The target is an outer membrane protein beta-barrel domain-containing protein from Pedobacter: MNVLKKLICCLLMVVSINSSAQVAREKGKWGFLLKSNINFFQSSDQNIDVKTDLGWGLGHFYAKKFSNLIALDVEAQVNFERHTLSSKTSNMNLKLRDVNIAVPLKLKIRLYKELSLITGAEYLHVINKQKEELKLQNNNYLGLVGAGYAIKFKHFTGVPEISYRLGLNNALSTSPLHNYNLKRSAVTFGIKIM

The starting binder is a nanobody: QVKLQESGGGLVQPGESLTLSCAVSVRLTNNMFMGWYRQAPGKQREMVASIGPEGNTNYLDSVKGRFTVSRDNTKNTVKLQMNSLKPEDTAIYYCNALELTKYGPESYWGQGTQVTVSS

Computed backbone of the complex, before any changes:
């Protein structure tokens, strides 16, 4: 109960801050987002076990409708993510952390009423220092697909979203593990408030 | 505490070869990735070659075909055969052991050995 009350209070404070942004009369709208990730690496190497770990993030977005069917969202996020890697051939449980800035570009296609399909691309830049022998790739490119549902309230709109994000390049820079060709991937649940 | 000791550096002419060796104070286990890194004056240290517990290797693009890394788990040594050396290969070469333990990764570095290729 106390956790739920604190979450509701934080959401209400975010909605209050965003109310002044909603008085803008332009074609697009600004908003705030929170997200959670279930992170995992994908690899073609049979000696690598897929393990999951958690992440979260927050940011802002700009949404612009071009028609009743098509809208575009551009997001700017700061994310705090954990990753776990396990190997079948060694007795290890490797954990990695990153702090990153992400800029997704999302195309939203209205499917039915308030339901939208989401597809897009994301640029992700790792900003925290890493050990040079186990360094995450600084620049990452991801594709994404997902769905969102708009829920209108009296003074704001909430948009829960779920997406699958698939890394397109190696998640590690030059390192001993580079040849495993690990791809940064996630299932993301987020909420946008505008 | 894992200790690493490099040997085999020196001064050579372009086109010549050197073999670097790294002695490791513990057994090379199936959770250790061994590597050679180099640092030229004024530059960041970069990985040159690595070899995993399964024998899989990885090389910096500029040294592929010239350098060969190997490990001998019975002698607890890792070697870097450097052929066709160029002035650009001049650097301090470091041996690294990356041990992937159940408590997380542990990294150990040698003191380095100087390789100089005269211009």
């Amino acid at each position: 109960m106390n956790v739920l009350k604190k979450l509701i209070c934080c959401l209400l404070m975010v909605v209050s801050i965003n109310s002044s942004a909603q008085v803008a009369r332009e074609k697009g709208k600004w908003g705030f987002l929170l997200k959670s990730n279930i992170n995992f690496f994908q690899s073609s190497d049979q000696n690598i076990d897929v393990k999951t770990d958690l992440g979260w993030g927050l940011g802002h977005f700009y949404a612009k409708k071009f028609s009743n069917l098509i809208a575009l969202d551009v997001e700017a996020q700061v994310n705090f993510e954990r990753h776990t890697l396990s190997s079948k051939t060694s007795n290890m449980n490797l954990k990695l952390r990153d702090v990153n800035i992400a800029v997704p570009l999302k195309l939203k296609i209205r499917l039915y009423k308030e339901l939208s399909l989401i597809t897009g691309a994301e640029y992700l830049h790792v900003i925290n220092k890493q050990k040079e022998e186990l360094k995450l790739q600084n620049n990452n490119y991801l594709g994404l697909v997902g769905a969102g549902y708009a829920i209108k309230f009296k003074h704001f709109t909430g948009v829960p979203e779920i997406s699958y994000r698939l890394g397109l390049n190696n998640a590690l820079s030059t390192s001993p593990l580079h040849n495993y060709n690990l791809k940064r991937s996630a299932v993301t649940f987020g909420i946008k408030i505008m | 505490q894992v200790k690493l000791q490099e040997s085999g550096g020196g001064l050579v002419q372009p086109g010549e070869s050197l073999t670097l060796s790294c002695a490791v104070s513990v057994r090379l286990t199936n959770n250790m990735f061994m590597g050679w890194y180099r640092q030229a004056p004024g530059k960041q240290r970069e990985m040159v070659a690595s070899i995993g517990p399964e024998g899989n290797t990885n090389y910096l693009d500029s040294v592929k075909g010239r350098f060969t890394v190997s490990r001998d788990n019975t002698k607890n040594t890792v070697k870097l055969q450097m052929n066709s050396l160029k002035p650009e290969d001049t650097a301090i070469y470091y041996c690294n052991a990356l041990e992937l333990t159940k408590y997380g990764p542990e990294s150990y570095w040698g003191q380095g050995t100087q390789v100089t290729v005269s211009s």

The site on the target comprises the strand N91–L94, the loop K131–L134, and the loop T174–L177 leading into the helical H178–Y180. Both chains are numbered sequentially, without an antibody numbering scheme. All structures and outcomes here are computational estimates, and none has been measured. Each step makes replacements in the working design, initially the starting nanobody, and is compared with it.

Step 1. How does L98I/L100I/T101H, all in CDR3, compare?

Result: It ranks lower. In the working design, binder L98 rests against target E133, L100 lies on target M92, and T101 grazes target N93. The variant cannot be placed reliably, so its contacts are unknown and no single replacement can be blamed.

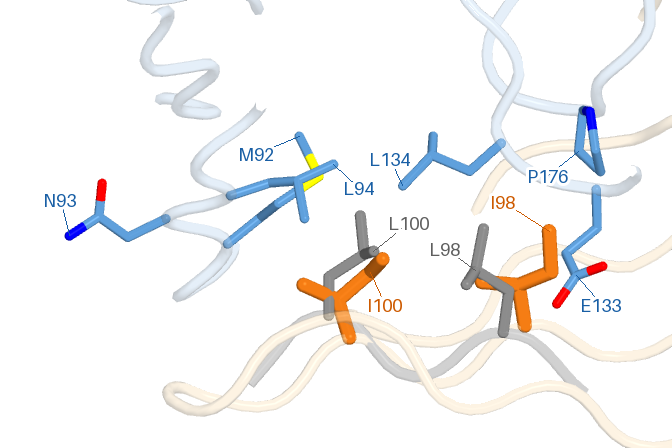
L100I and L98I near target M92, L94, E133 and P176, with old side chains gray, new ones orange and target residues blue. Here and below, any dashes link polar atoms that lie close in one sampled model; the text goes by what most predictions agree on, which may be fewer bonds.

Step 2. What does F33L/L98S, in CDR1 and CDR3, do?

Result: The variant is expected to be a weaker binder. Binder F33 covers target P176, L177 and Y180. Leucine lacks its flat ring, and serine removes most of the nonpolar bulk that L98 sets against target E133. Lost packing is a plausible cause, but no dependable model confirms it.

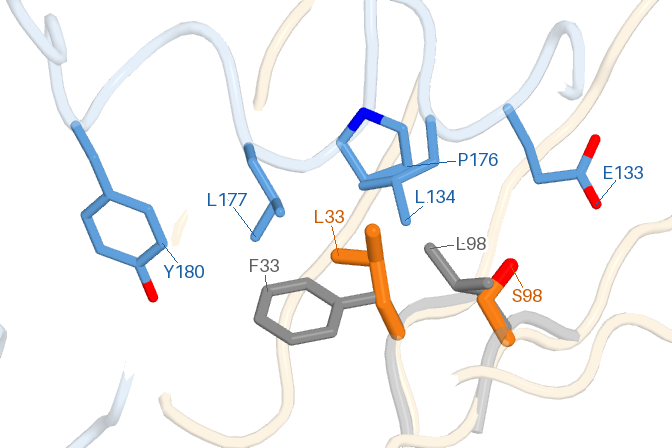
F33L and L98S, overlaid on the earlier design's pose, near target E133, P176, L177 and Y180.

Step 3. How does N58L/L100R, in CDR2 and CDR3, fare?

Result: This pair ranks lower. Binder N58 hydrogen-bonds to the backbone of target S175 and leans on N179. A leucine side chain cannot make that bond, while arginine at 100 brings a charge to the nonpolar target M92. Either could hurt, though the variant's placement is too uncertain to tell.

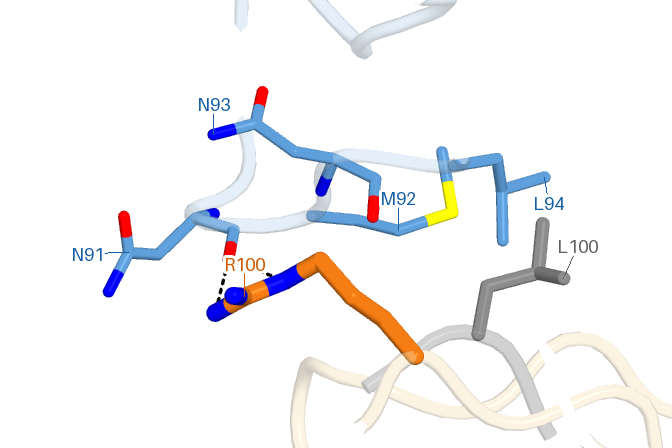
L100R beside target N91, M92, N93 and L94.

Step 4. What follows from S50T/L98I, in CDR2 and CDR3?

Result: A weaker binder is expected. Binder S50 sits against target P176, and L98 against target E133. Both replacements add a branch next to the backbone, which might crowd these spots, but the prediction settles on no clear arrangement.

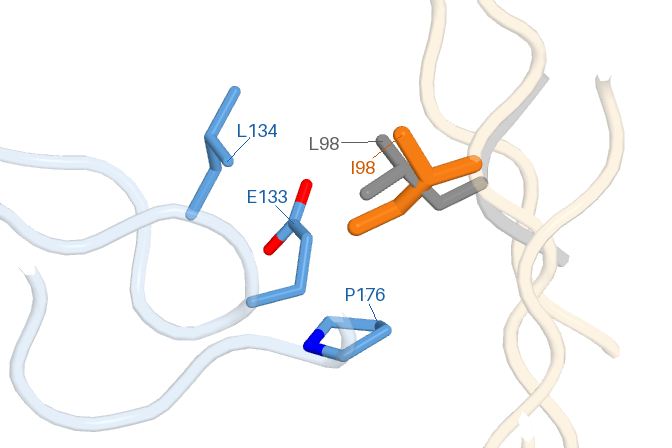
L98I near target E133, L134 and P176.

Step 5. Where does N31Y/F33I, both in CDR1, rank?

Result: It ranks lower. Binder N31 only brushes target S90, so tyrosine adds bulk at the margin, while isoleucine removes the ring facing target P176, L177 and Y180. With no trustworthy complex, a need for that ring is an inference, consistent with step 2.

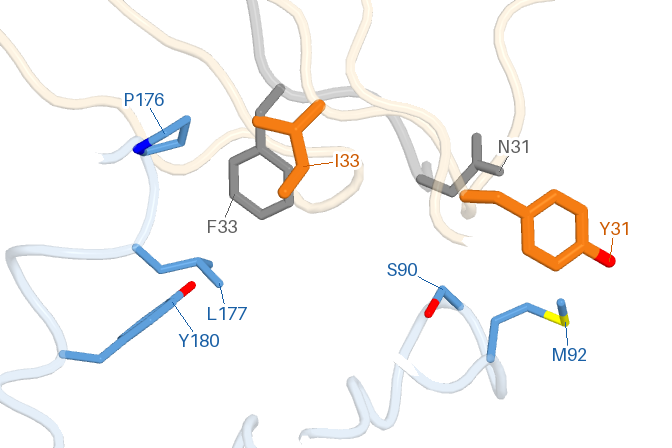
F33I and N31Y near target S90, M92, P176, L177 and Y180.

Step 6. What is the effect of E54Q/L98I, in CDR2 and CDR3?

Result: The design is expected to be a weaker binder. Binder E54 hydrogen-bonds to target N47 and T89; glutamine keeps its shape but drops its charge. The new contacts cannot be read with confidence. L98I has now accompanied different partners in several lower-ranked variants, making it suspect, although it is never tested alone.

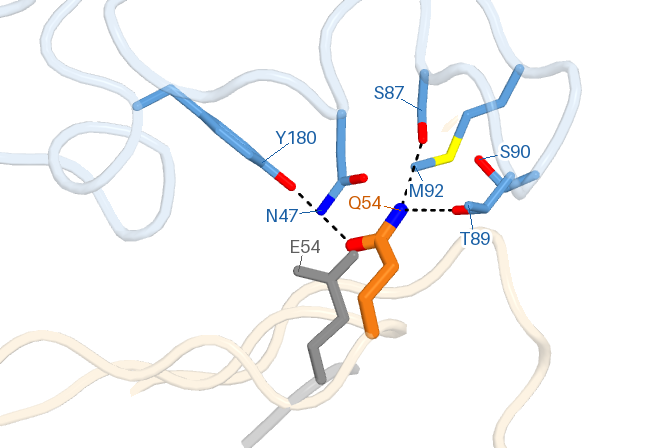
E54Q near target N47, T89 and S90.

Step 7. How does T57I/L98F, in CDR2 and CDR3, compare?

Result: It ranks about level, and the working design stays. Binder residue 57 keeps its hydrogen bond to target N179, which uses the binder's backbone. F98 reaches beyond target E133 to L134 and P176, and binder N58 gains a bond to the backbone of P176. There is evidently room for a ring at 98, but the added contacts bring no net gain.

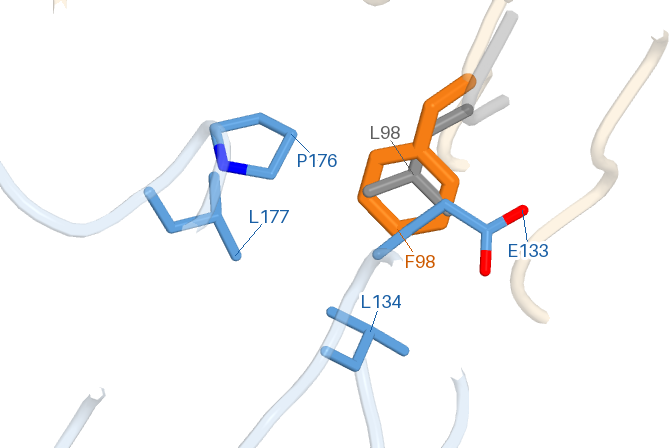
L98F near target E133, L134, P176 and L177.

Step 8. What happens with N30L/S107H, in CDR1 and CDR3?

Result: The ranking falls. Binder N30 hydrogen-bonds to the backbone of target T89, and S107 to target E133. Leucine cannot supply the first bond, and histidine may be too large to reproduce the second. This remains conjecture, since the variant has no well-defined position on the target.

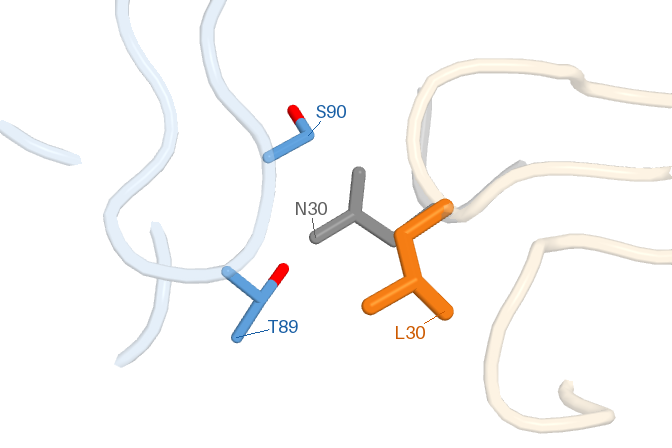
N30L, overlaid on the earlier design's pose, near target T89 and S90.

Step 9. How does K102N/G104D/P105F, all in CDR3, fare?

Result: It ranks higher and becomes the working design. Binder P105 touched target L94 and L134; F105 lies across K131, E133 and L134, where a ring can cover both leucine and the nonpolar stems of charged side chains. Residue 102, formerly just brushing target N91, now forms a backbone-to-backbone hydrogen bond with N93. D104 only grazes target L94.

Elsewhere, binder L98 reaches target P176 and W109 gains packing and a hydrogen bond with E133, while framework Y37 and R45 lose their packing against E133 and E132, respectively. The gain belongs to the replacements as a group.

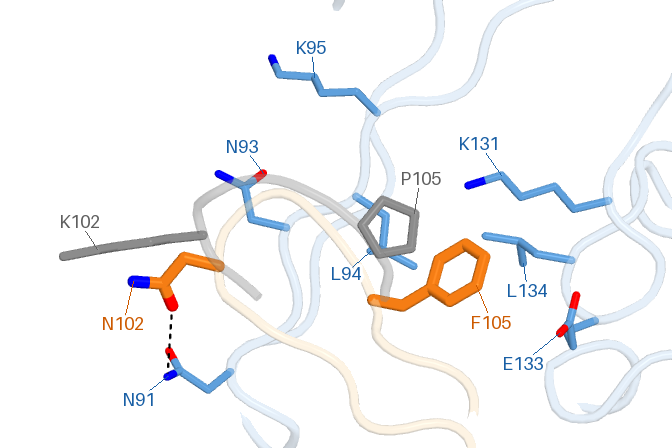
P105F and K102N near target N93, L94, K131, E133 and L134.

Step 10. What does E54T/Y103N, in CDR2 and CDR3, do?

Result: The ranking is essentially unchanged, and neither replacement is kept. Binder T54 gives up the hydrogen bond that E54 makes to target T89, and N103 skims target N93 and K95 much as tyrosine does. The bond to T89 therefore seems dispensable.

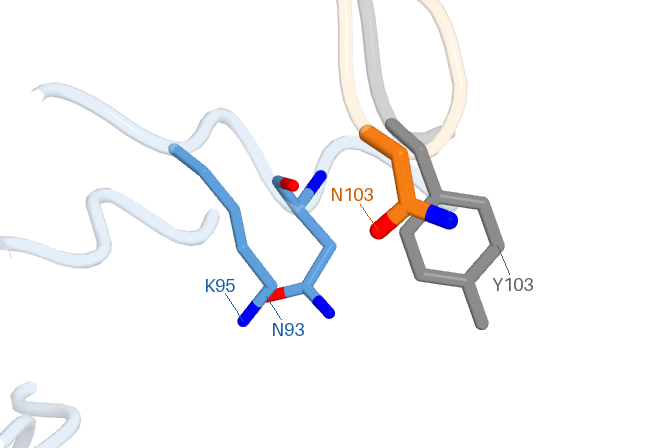
Y103N beside target N93 and K95.

Step 11. Where does L98M/N102K, both in CDR3, rank?

Result: It ranks higher, and both replacements carry forward. Binder M98 meets target E133 and P176, as leucine did. Restoring lysine at 102 preserves the backbone bond to target N93, so that bond does not require asparagine. Binder F33 loses contact with target Y180. Flexible methionine may fit better between the target's loops, but the contacts alone do not explain the gain.

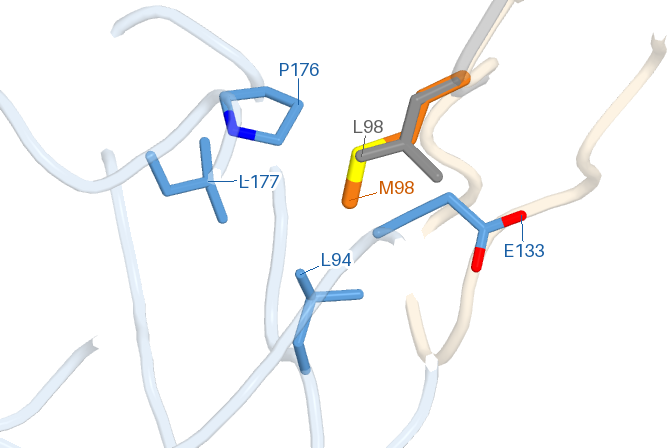
L98M near target L94, E133, P176 and L177.

Step 12. What follows from F33Y/L100I, in CDR1 and CDR3?

Result: The variant is expected to be a stronger binder and becomes the working design. Binder Y33 keeps a ring against target P176 and L177 while adding a hydroxyl. I100 holds target M92 and also reaches L94, a good chemical match of nonpolar side chains. L100I was part of the lower-ranked step 1, so its effect there may have depended on context or been outweighed by its partners.

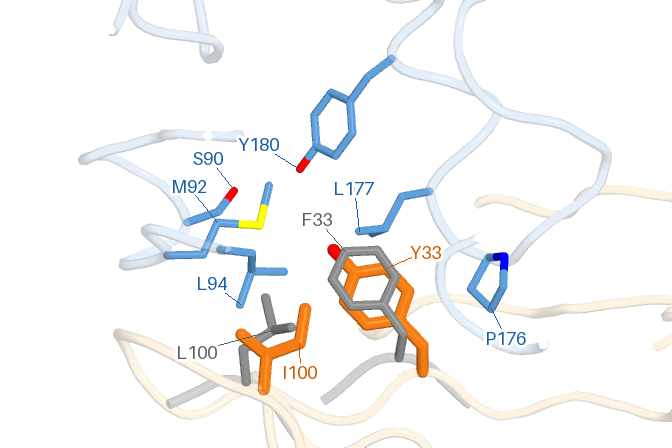
F33Y and L100I near target M92, L94, P176, L177 and Y180.

Step 13. How does S50K/T57V/S107P, in CDR2 and CDR3, compare?

Result: It ranks far lower. Lysine puts a long, charged side chain where the binder's small S50 meets target P176, and proline removes the S107 hydroxyl that can bond to target E133. Valine at 57 seems less suspect, since isoleucine kept the backbone bond to target N179. No reliable complex emerges to separate these possibilities.

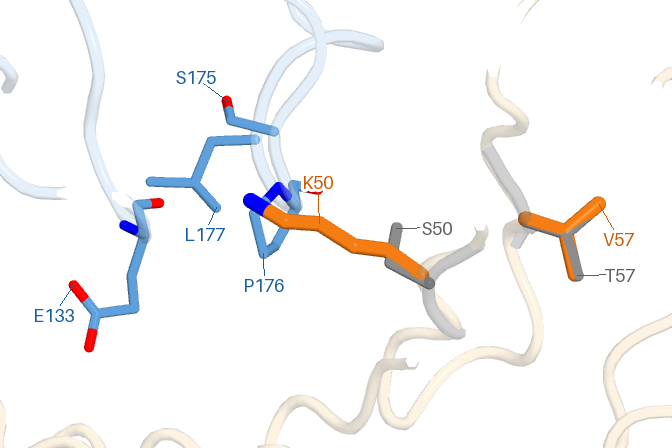
S50K and T57V, overlaid on the earlier design's pose, near target E133, S175, P176 and L177.

Step 14. What is the effect of T57Q/Y103F/F105W, in CDR2 and CDR3?

Result: A much weaker binder is expected. Binder Q57 retains the backbone bond to target N179, and W105 adds target L94 to the contacts of F105. However, Y103 has by now settled against target N93, which F103 only grazes. Binder K102 still bonds to N93 but no longer backbone to backbone, and M98 and W109 lose their packing against target E133, although Y37 regains its own. The larger tryptophan or the missing hydroxyl may shift CDR3.

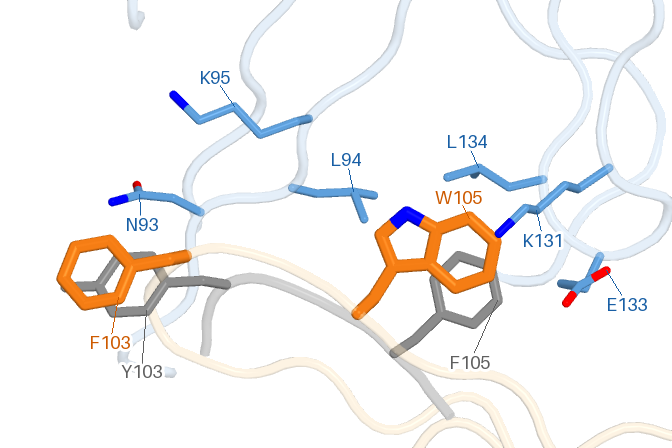
F105W and Y103F near target N93, L94, K131, E133 and L134.

Step 15. How does E54N/T57P/T101R, in CDR2 and CDR3, fare?

Result: It ranks higher and is kept. Binder residue 54 has no stable target contact before or after, and R101, like threonine, only brushes target N91 and L94. P57 keeps the bond to target N179, presumably through its carbonyl, as proline has no backbone NH. Binder I100 loses contact with L94. Proline may stiffen CDR2, but the contacts leave this gain unexplained.

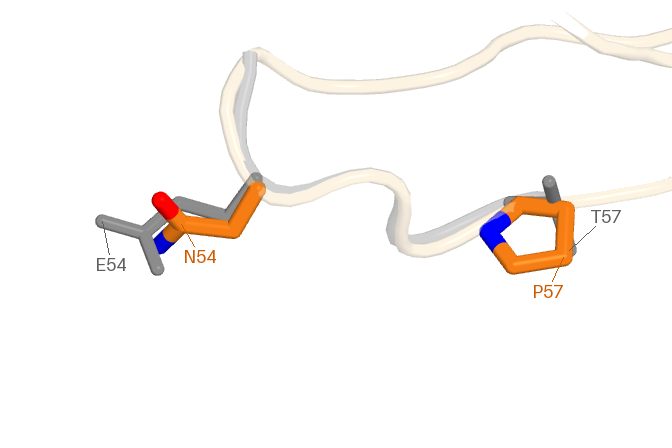
T57P and E54N, with no target residue close enough to be drawn.

The step 15 design is the best overall. It carries F33Y/E54N/T57P/L98M/L100I/T101R/G104D/P105F, ranks far higher than the start and has a confidently predicted interface.

Its sequence is: QVKLQESGGGLVQPGESLTLSCAVSVRLTNNMYMGWYRQAPGKQREMVASIGPNGNPNYLDSVKGRFTVSRDNTKNTVKLQMNSLKPEDTAIYYCNAMEIRKYDFESYWGQGTQVTVSS

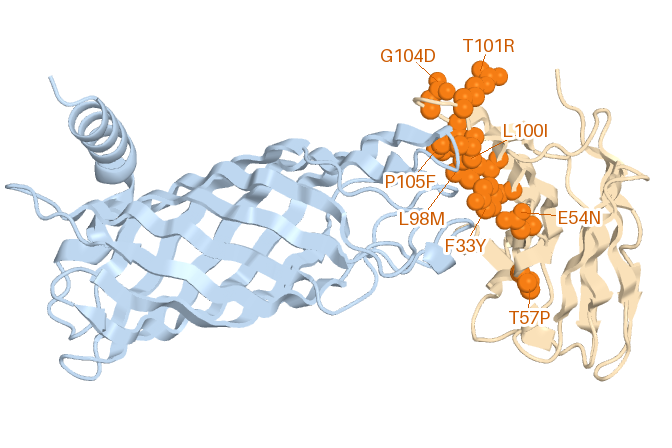
The whole final complex, with the target pale blue, the binder pale orange and side chains that differ from the start as orange spheres.

Against this target, the predictions favor an aromatic ring at binder position 33 over target P176 and L177; tyrosine there also hydrogen-bonds to Y180 in the final model. Binder M47 and a small S50 complete the packing around P176. In CDR3 they favor methionine at 98 between target E133 and P176, a nonpolar residue at 100 against M92, tyrosine at 103 against N93, and phenylalanine at 105 across K131, E133 and L134.

The favored polar contacts join binder N58 to the backbone of target S175, S107 to E133, and framework R45 to E132 through a salt bridge, with Y37 and W109 lying against the same acidic loop. Binder positions 57 and 102 bond to target N179 and N93 through their backbones and accept more than one side chain.

The predictions disfavor variants that remove the ring at 33, put isoleucine or serine at 98, enlarge 50, charge 100, replace N30, N58 or S107, or combine W105 with F103 and Q57. Each warning comes from replacements made together, so none is established for a single position.